# Substitutions in a minibinder against flagellar FliJ

The target is the flagellar FliJ protein of Mycoplasma todarodis.

Target sequence: MKNKANQKTMTIRRVKKLIKEKNKMNSEIIEIENKNRIASEKMELLISLRETISDELSNNMYKNTHKITKKLNVKQSKNEHAIYNTQKLIADNKNKIENKKIIIKRMETSIKQLDRELLKQWEVKKYKIANEQTIELILN

Starting binder sequence: MSDDDDDDDDLAARIRRLRERKARAAARYRRLLRRGRAGDVADSEIDAAMEDLDEVRDEIVDL

A model of the two together, with the target as the first chain:
Amino acid sequence: MKNKANQKTMTIRRVKKLIKEKNKMNSEIIEIENKNRIASEKMELLISLRETISDELSNNMYKNTHKITKKLNVKQSKNEHAIYNTQKLIADNKNKIENKKIIIKRMETSIKQLDRELLKQWEVKKYKIANEQTIELILN
Amino acid sequence: MSDDDDDDDDLAARIRRLRERKARAAARYRRLLRRGRAGDVADSEIDAAMEDLDEVRDEIVDL
Repeated sequence: MKNKANQKTMTIRRVKKLIKEKNKMNSEIIEIENKNRIASEKMELLISLRETISDELSNNMYKNTHKITKKLNVKQSKNEHAIYNTQKLIADNKNKIENKKIIIKRMETSIKQLDRELLKQWEVKKYKIANEQTIELILN
Repeated sequence: MSDDDDDDDDLAARIRRLRERKARAAARYRRLLRRGRAGDVADSEIDAAMEDLDEVRDEIVDL
């Protein structure tokens, strides 16, 4: 009797811990998604700037001297470096998001299994998650 | 937290302003360059527009 009640309590704690960890990880994904949205806006500017630099180099710009051409080539090189770094940041962040989604799926599977154990062994009906911050267990 | 959200909003606003500045500076430079080929505008005006465009470019690259 006492050991069974302790196992029920520990199982409920495991579920609450998993839900808390899942909610934290979902918040981390949202933060990374926001950073990628902003990085994508920066990428649009860098691509537009690349086109403008290329047009100036190609169209025999006013005062197209060796000095001006070298200056524009340096700006083009800096712009390509910024594009590469921004692309890499976006890709790395997408990989982080996908890895976190895999972990969340594992947490969800574990929560479902523990919910079934609570129902079968201790007649814990189900718990209600209001806005993912509240866990409520309802006993029959 | 809210500090991180404020930083992201500030950066997004700066990107929007830079997009507008870049569009205006590029359009002005192209227009003056065209008129300069026709002899309708002083070289100093074209030089000033080029410097303005370069300043915007440097800010975008450093963003």

All structures and effects on binding described here are computed predictions, not laboratory measurements.

## K22R/L53N/V61S

Relative to the reference (the best design so far, initially the starting binder), K22R/L53N/V61S leaves predicted binding about the same and is not kept. Binder Arg22 retains the lysine's hydrogen bond to target Ser48 and adds one to Thr52. Binder position 53 still only grazes target Glu56, and Ser61 rests against target Lys78 as valine does. New polar contacts thus bring no evident net gain.

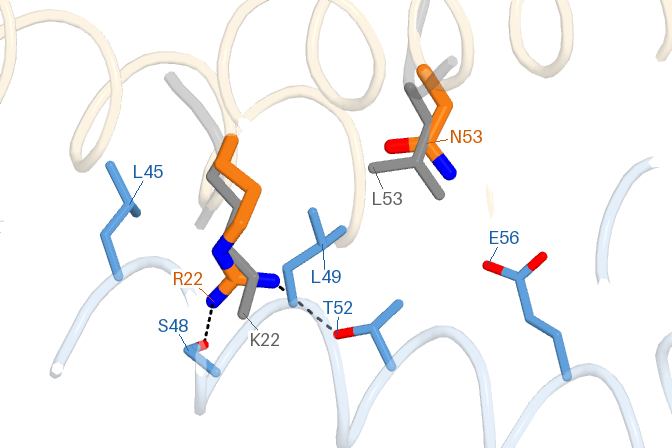
K22R and L53N near target Ser48, Thr52 and Glu56, with old side chains gray, new ones orange and target residues blue. The close-ups each come from a single predicted structure, whose polar contacts are dashed; a bond that most other predictions lack is treated as absent in the text.

## A12N/I15Q/L63E

A12N/I15Q/L63E is predicted to impair binding severely and is discarded. In the reference, binder Ile15 lies against target Ile38 and Glu41, binder Leu63 meets target Lys42, and binder Ala12 has no stable partner. The candidate cannot be placed reliably on the target, plausibly because hydrophobic contact residues become polar.

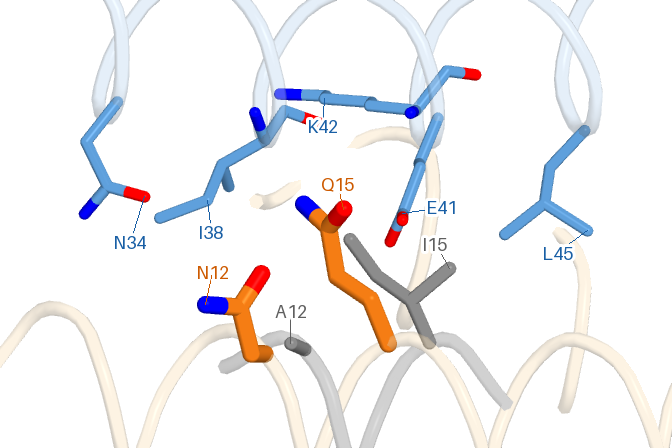
I15Q and A12N near target Ile38, Glu41 and Lys42.

## K22W/I60Y/L63S

For K22W/I60Y/L63S, the computed verdict is a large loss, and the reference stands. Bulky aromatics replace binder Lys22, which hydrogen-bonds to target Ser48, and binder Ile60, which sits against target Leu45, Leu46 and Leu49. Serine also shortens the side chain meeting target Lys42. No dependable complex emerges, and the individual effects cannot be separated.

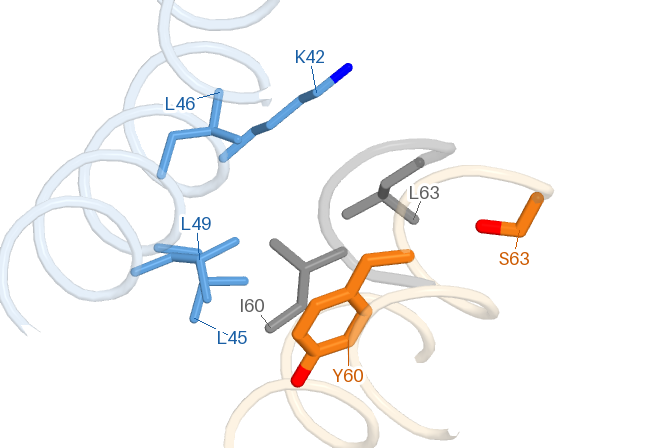
I60Y and L63S, overlaid on the reference pose, near target Lys42, Leu45, Leu46 and Leu49.

## A25P/R57F

The sequence containing A25P/R57F is predicted to bind more loosely and is dropped. Binder Arg57 touches target Leu49 and forms a salt bridge with Glu56, which phenylalanine cannot reproduce. Binder Ala25 makes no lasting contact, but proline there could distort the first helix. With the candidate's placement uncertain, either explanation remains possible.

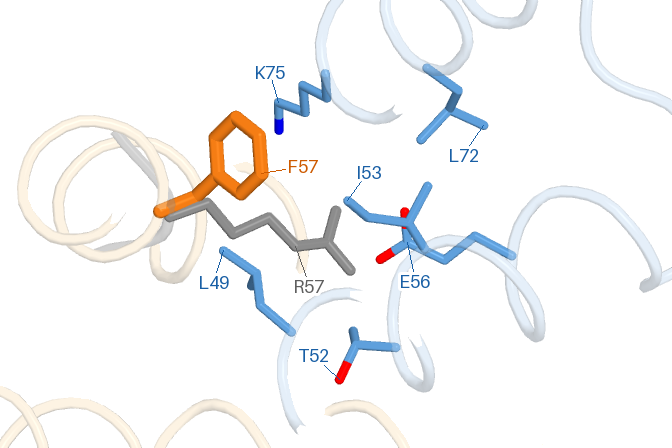
R57F near target Leu49, Ile53 and Glu56.

## I60W

Given I60W, binding is expected to be greatly diminished, so isoleucine stays. This substitution alone, in the binder's second helix, leaves no convincing bound arrangement. The patch formed by target Leu45, Leu46 and Leu49 probably accommodates a compact aliphatic side chain but not a broad indole ring.

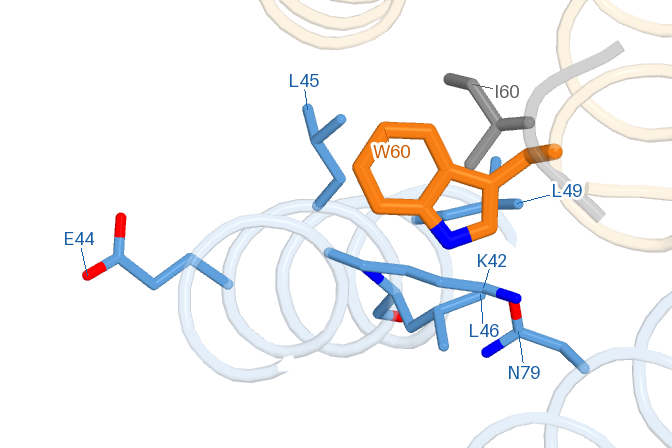
I60W, overlaid on the reference pose, near target Leu45, Leu46 and Leu49.

## A12R/R19N/I60Y

The A12R/R19N/I60Y variant is predicted to bind far less avidly than the reference and is set aside. Its position on the target is unresolved. Asparagine lacks the charge and reach with which binder Arg19 pairs with target Glu44 and covers Leu45, while tyrosine may crowd the leucine patch. The effect of arginine at the previously unengaged position 12 is unknown.

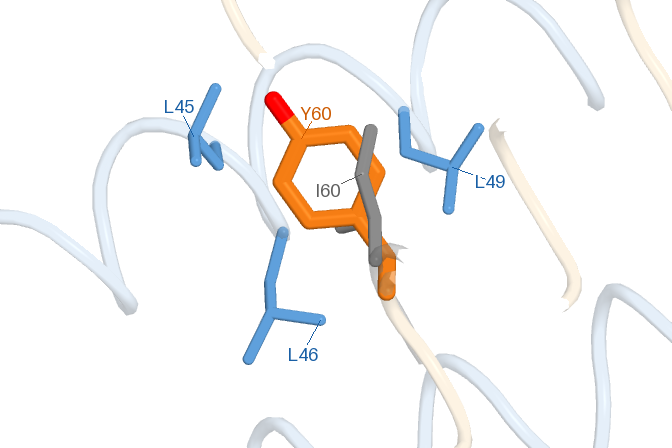
I60Y, overlaid on the reference pose, near target Leu45, Leu46 and Leu49.

## D54A

Relative to the reference, D54A makes the modelled interaction much weaker and is rejected. Binder Asp54 lies against target Lys75, whereas the alanine candidate has no well-defined placement. A polar group may be needed beside this lysine, although that modest contact does not explain the size of the loss.

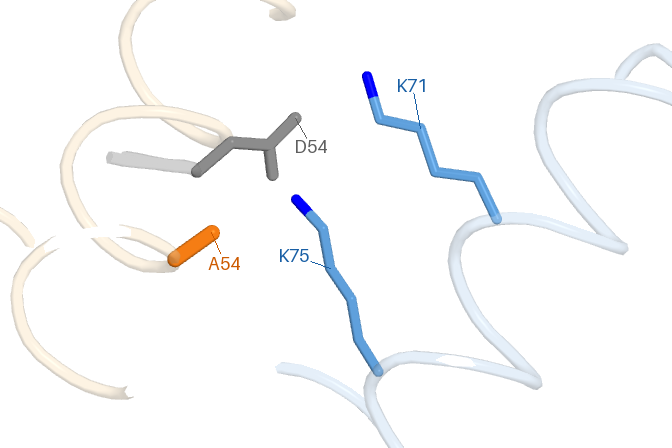
D54A near target Lys71 and Lys75.

## D54N

D54N probably makes little difference to predicted binding, and aspartate is retained. Binder Asn54 preserves the contact with target Lys75. Elsewhere, binder Arg57 gains contacts with target Thr52 and Ile53, while binder Lys22 loses its packing against target Ser48. Alongside D54A, this suggests that size and polarity matter more here than negative charge.

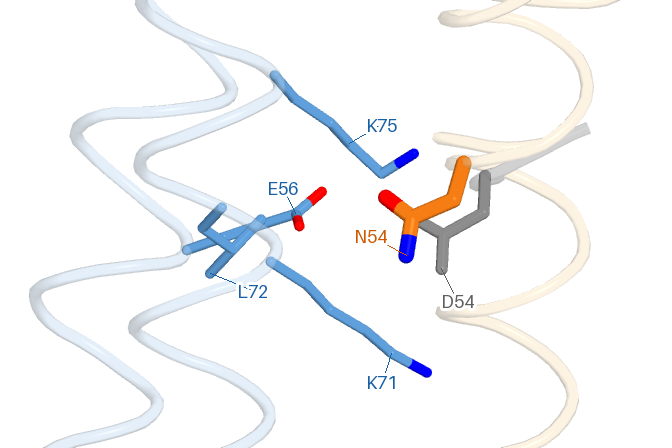
D54N near target Lys71, Leu72 and Lys75.

## A12F

For A12F, the computed verdict is a large gain, and the candidate becomes the reference. Where alanine makes no steady contact, binder Phe12 reaches from the first helix to target Ile38 and Glu41. The ring probably helps by burying the isoleucine and the nonpolar stem of the glutamate.

Distant contacts also adjust. Binder Tyr29 moves from target Glu56 to Tyr62, and binder Met50 and Asp54 now meet target Ile68 and Lys71, respectively.

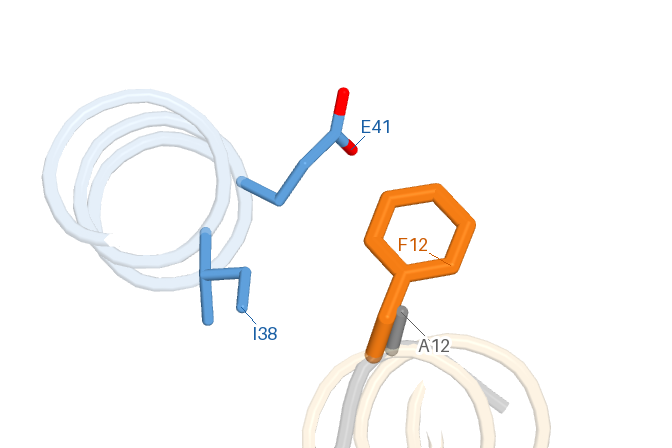
A12F near target Ile38 and Glu41.

## D8Q/L18K/I60L

The sequence containing D8Q/L18K/I60L is predicted to bind much more loosely and is not adopted. Glutamine cannot keep the salt bridge from binder Asp8 to target Lys35, and binder Lys18 introduces a charge near target Leu45. Binder Leu60 changes the branching of the side chain facing target Leu45 and Leu49. Without a trustworthy complex, none can be singled out.

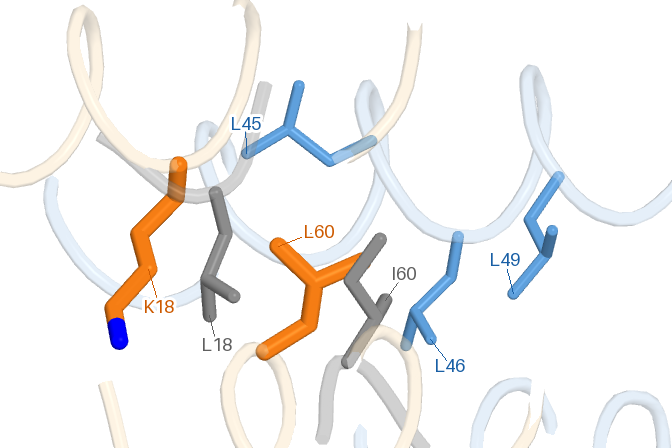
I60L and L18K near target Leu45, Leu46 and Leu49.

## R57P

Given R57P, expected binding falls sharply, and the reference is unchanged. The substitution removes the arginine that contacts target Leu49 and Glu56, and no clear binding geometry remains. Proline also lacks the backbone amide hydrogen needed within a helix, so disruption of the binder's second helix is a likely cause.

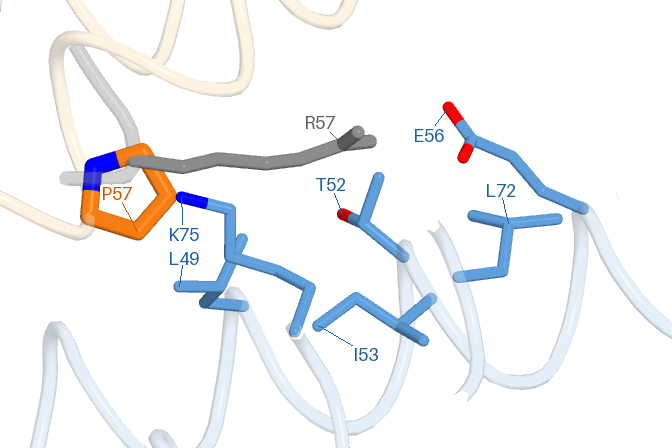
R57P near target Leu49, Ile53 and Glu56.

## I15L/L33M/R37W

The I15L/L33M/R37W variant is expected to bind less avidly than the reference and is discarded. Binder position 15 exchanges target Glu41 for Ile38 while keeping Lys42. Binder position 33 moves from target Tyr62 to Asn59, and position 37 from target Lys63 to Tyr62. The whole binder shifts, separating its Tyr29 from target Tyr62 and its Met50 from target Ile68, which may outweigh the new contacts.

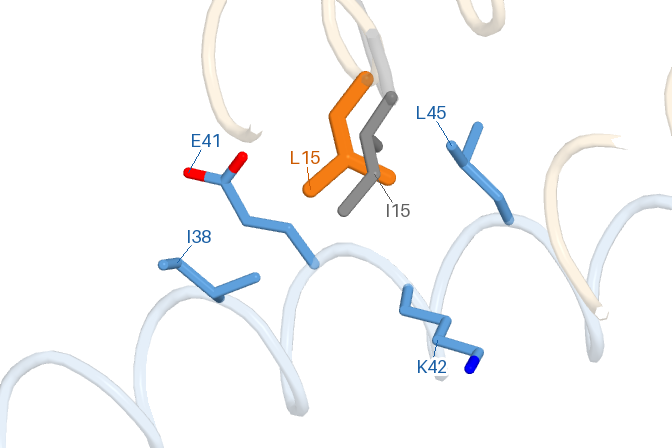
I15L near target Ile38, Glu41 and Lys42.

## D4L/L18I

Relative to the reference, D4L/L18I makes the predicted interaction far weaker and is dropped. Binder Leu4 removes a negative charge near target Glu31 but finds no partner, and binder Ile18 only brushes target Leu45, as leucine does. The binder repositions, and its Asp8 and Phe12 both leave target Ile38. This may account for the loss, though the local contacts do not explain the movement.

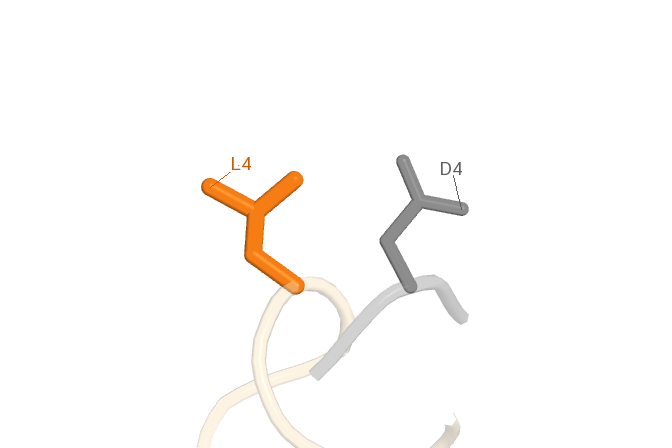
D4L, with the reference binder overlaid on the candidate's pose and no target residue near enough to draw.

## D4N/L33V

D4N/L33V is predicted to impair binding and is not kept. Binder Asn4 replaces the like-charge approach to target Glu31 with a hydrogen bond. However, the shorter binder Val33 loses the leucine's contact with target Tyr62, and binder Tyr29 leaves that ring too. Contacts with target Lys35 and Lys71 are also lost, and together these losses may outweigh the gains.

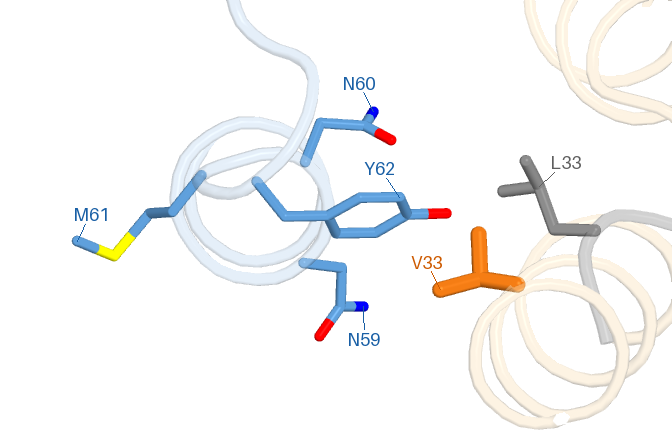
L33V near target Met61 and Tyr62.

## L33F/D54Q

For L33F/D54Q, the computed verdict is a large loss, so the reference stands. Binder Leu33 normally meets target Tyr62, while binder Asp54 touches target Lys75 and forms a salt bridge with Lys71. Both replacements are larger, and the candidate has no reliable placement. A preference for a short polar residue at position 54 would fit, but phenylalanine may also contribute.

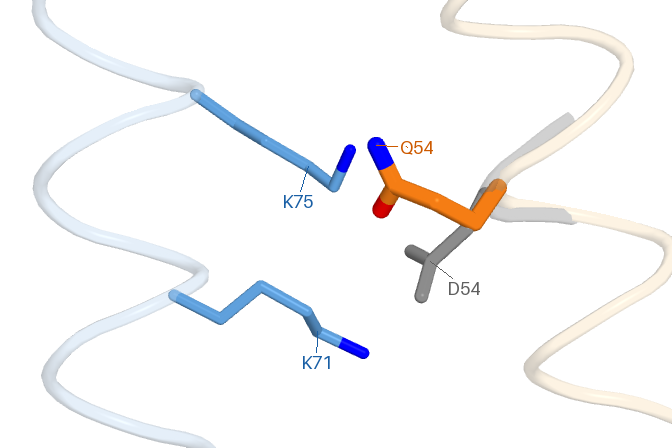
D54Q, overlaid on the reference pose, near target Lys71 and Lys75.

## D43Q/V61I

The sequence containing D43Q/V61I is predicted to bind more tightly and becomes the reference, with A12F retained. Binder Ile61 keeps the valine's contacts with target Lys78 and Asn79 and extends to Leu49 and Lys75. Binder position 43 has no persistent target contact before or after. Fuller packing by isoleucine is a plausible explanation, but neither substitution is tested alone.

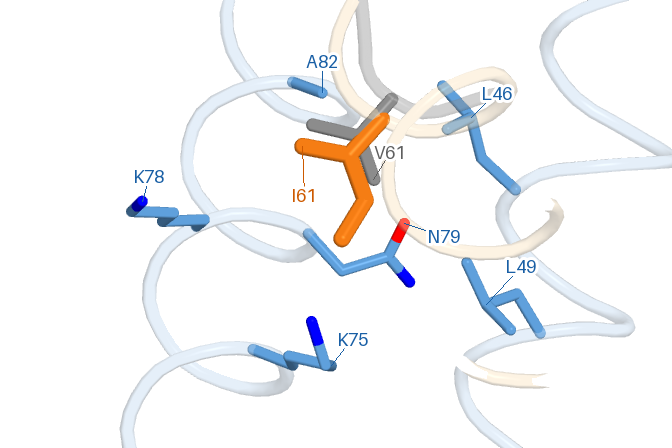
V61I near target Leu49, Lys75, Lys78 and Asn79.

## L33A/M50F/R57M

Given L33A/M50F/R57M, binding is expected to improve, and all three substitutions are carried forward. Binder Phe50 keeps the methionine's contact with target Ile68 and adds Lys71 and Leu72. Binder Met57 gives up the salt bridge to target Glu56 but adds Ile53 to its contacts with Leu49 and Lys75. Binder Ala33 still touches target Tyr62, though no longer Met61.

Elsewhere, binder Lys22 and Tyr29 gain hydrogen bonds to target Thr52 and Asn64, respectively, while binder Asp54 loses its salt bridge to target Lys71. Broader hydrophobic coverage may compensate for the lost charge pairs, but the gain belongs to the combination.

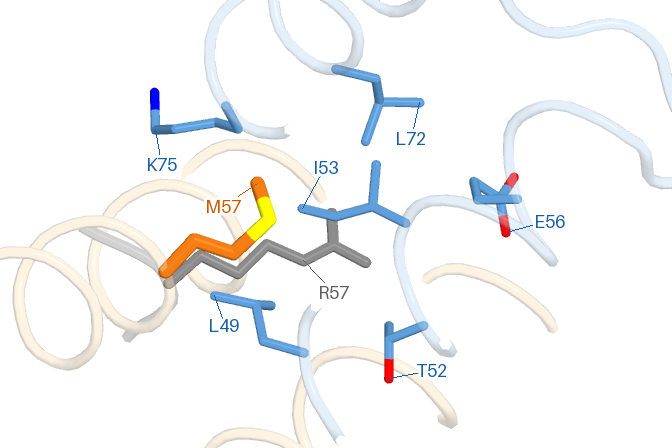
R57M near target Leu49, Ile53, Glu56 and Lys75.

## A12F/L33A/D43Q/M50F/R57M/V61I

The best design overall carries A12F/L33A/D43Q/M50F/R57M/V61I. It is predicted to bind far better than the starting binder, and its interface is modelled with confidence.

Final binder sequence: MSDDDDDDDDLFARIRRLRERKARAAARYRRLARRGRAGDVAQSEIDAAFEDLDEVMDEIIDL

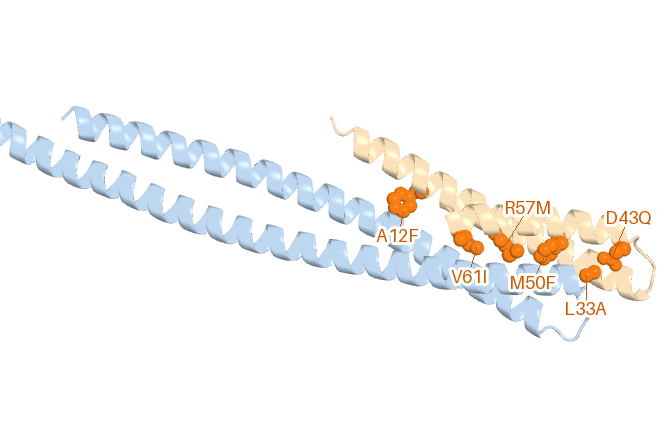
The whole final complex, with the target pale blue, the binder pale orange and side chains that differ from the start as orange spheres.

## What the predictions favor

The predictions favor fitted hydrophobic side chains along the target's helices. On the binder's first helix, Phe12 joins Leu11 over target Ile38 and Ile15 against target Glu41, and it is the only substitution shown to help by itself. On the second helix, isoleucines at 60 and 61 suit the surface around target Leu45, Leu49 and Lys78. An aromatic ring at 50 covers target Ile68 and Leu72, and a flexible methionine at 57 reaches target Ile53. The support for the choices at 50, 57 and 61 comes from combined substitutions.

Polar contacts accompany this packing. In the final model, binder Arg19 pairs with target Glu41, binder Lys22 hydrogen-bonds to target Ser48 and Thr52, and binder Tyr29 engages the target loop at Tyr62 and Asn64. Acidic binder residues 51, 54 and 58 face target Lys71 and Lys75. Position 54 appears to need a short polar side chain, with asparagine tolerated in the starting design.

The predictions argue against tryptophan at binder position 60, alanine at 54 and proline at 57. Combined substitutions also caution, less directly, against tyrosine or even leucine at 60, polar replacement of binder Ile15, and changes that draw the binder away from target Ile38 or Tyr62.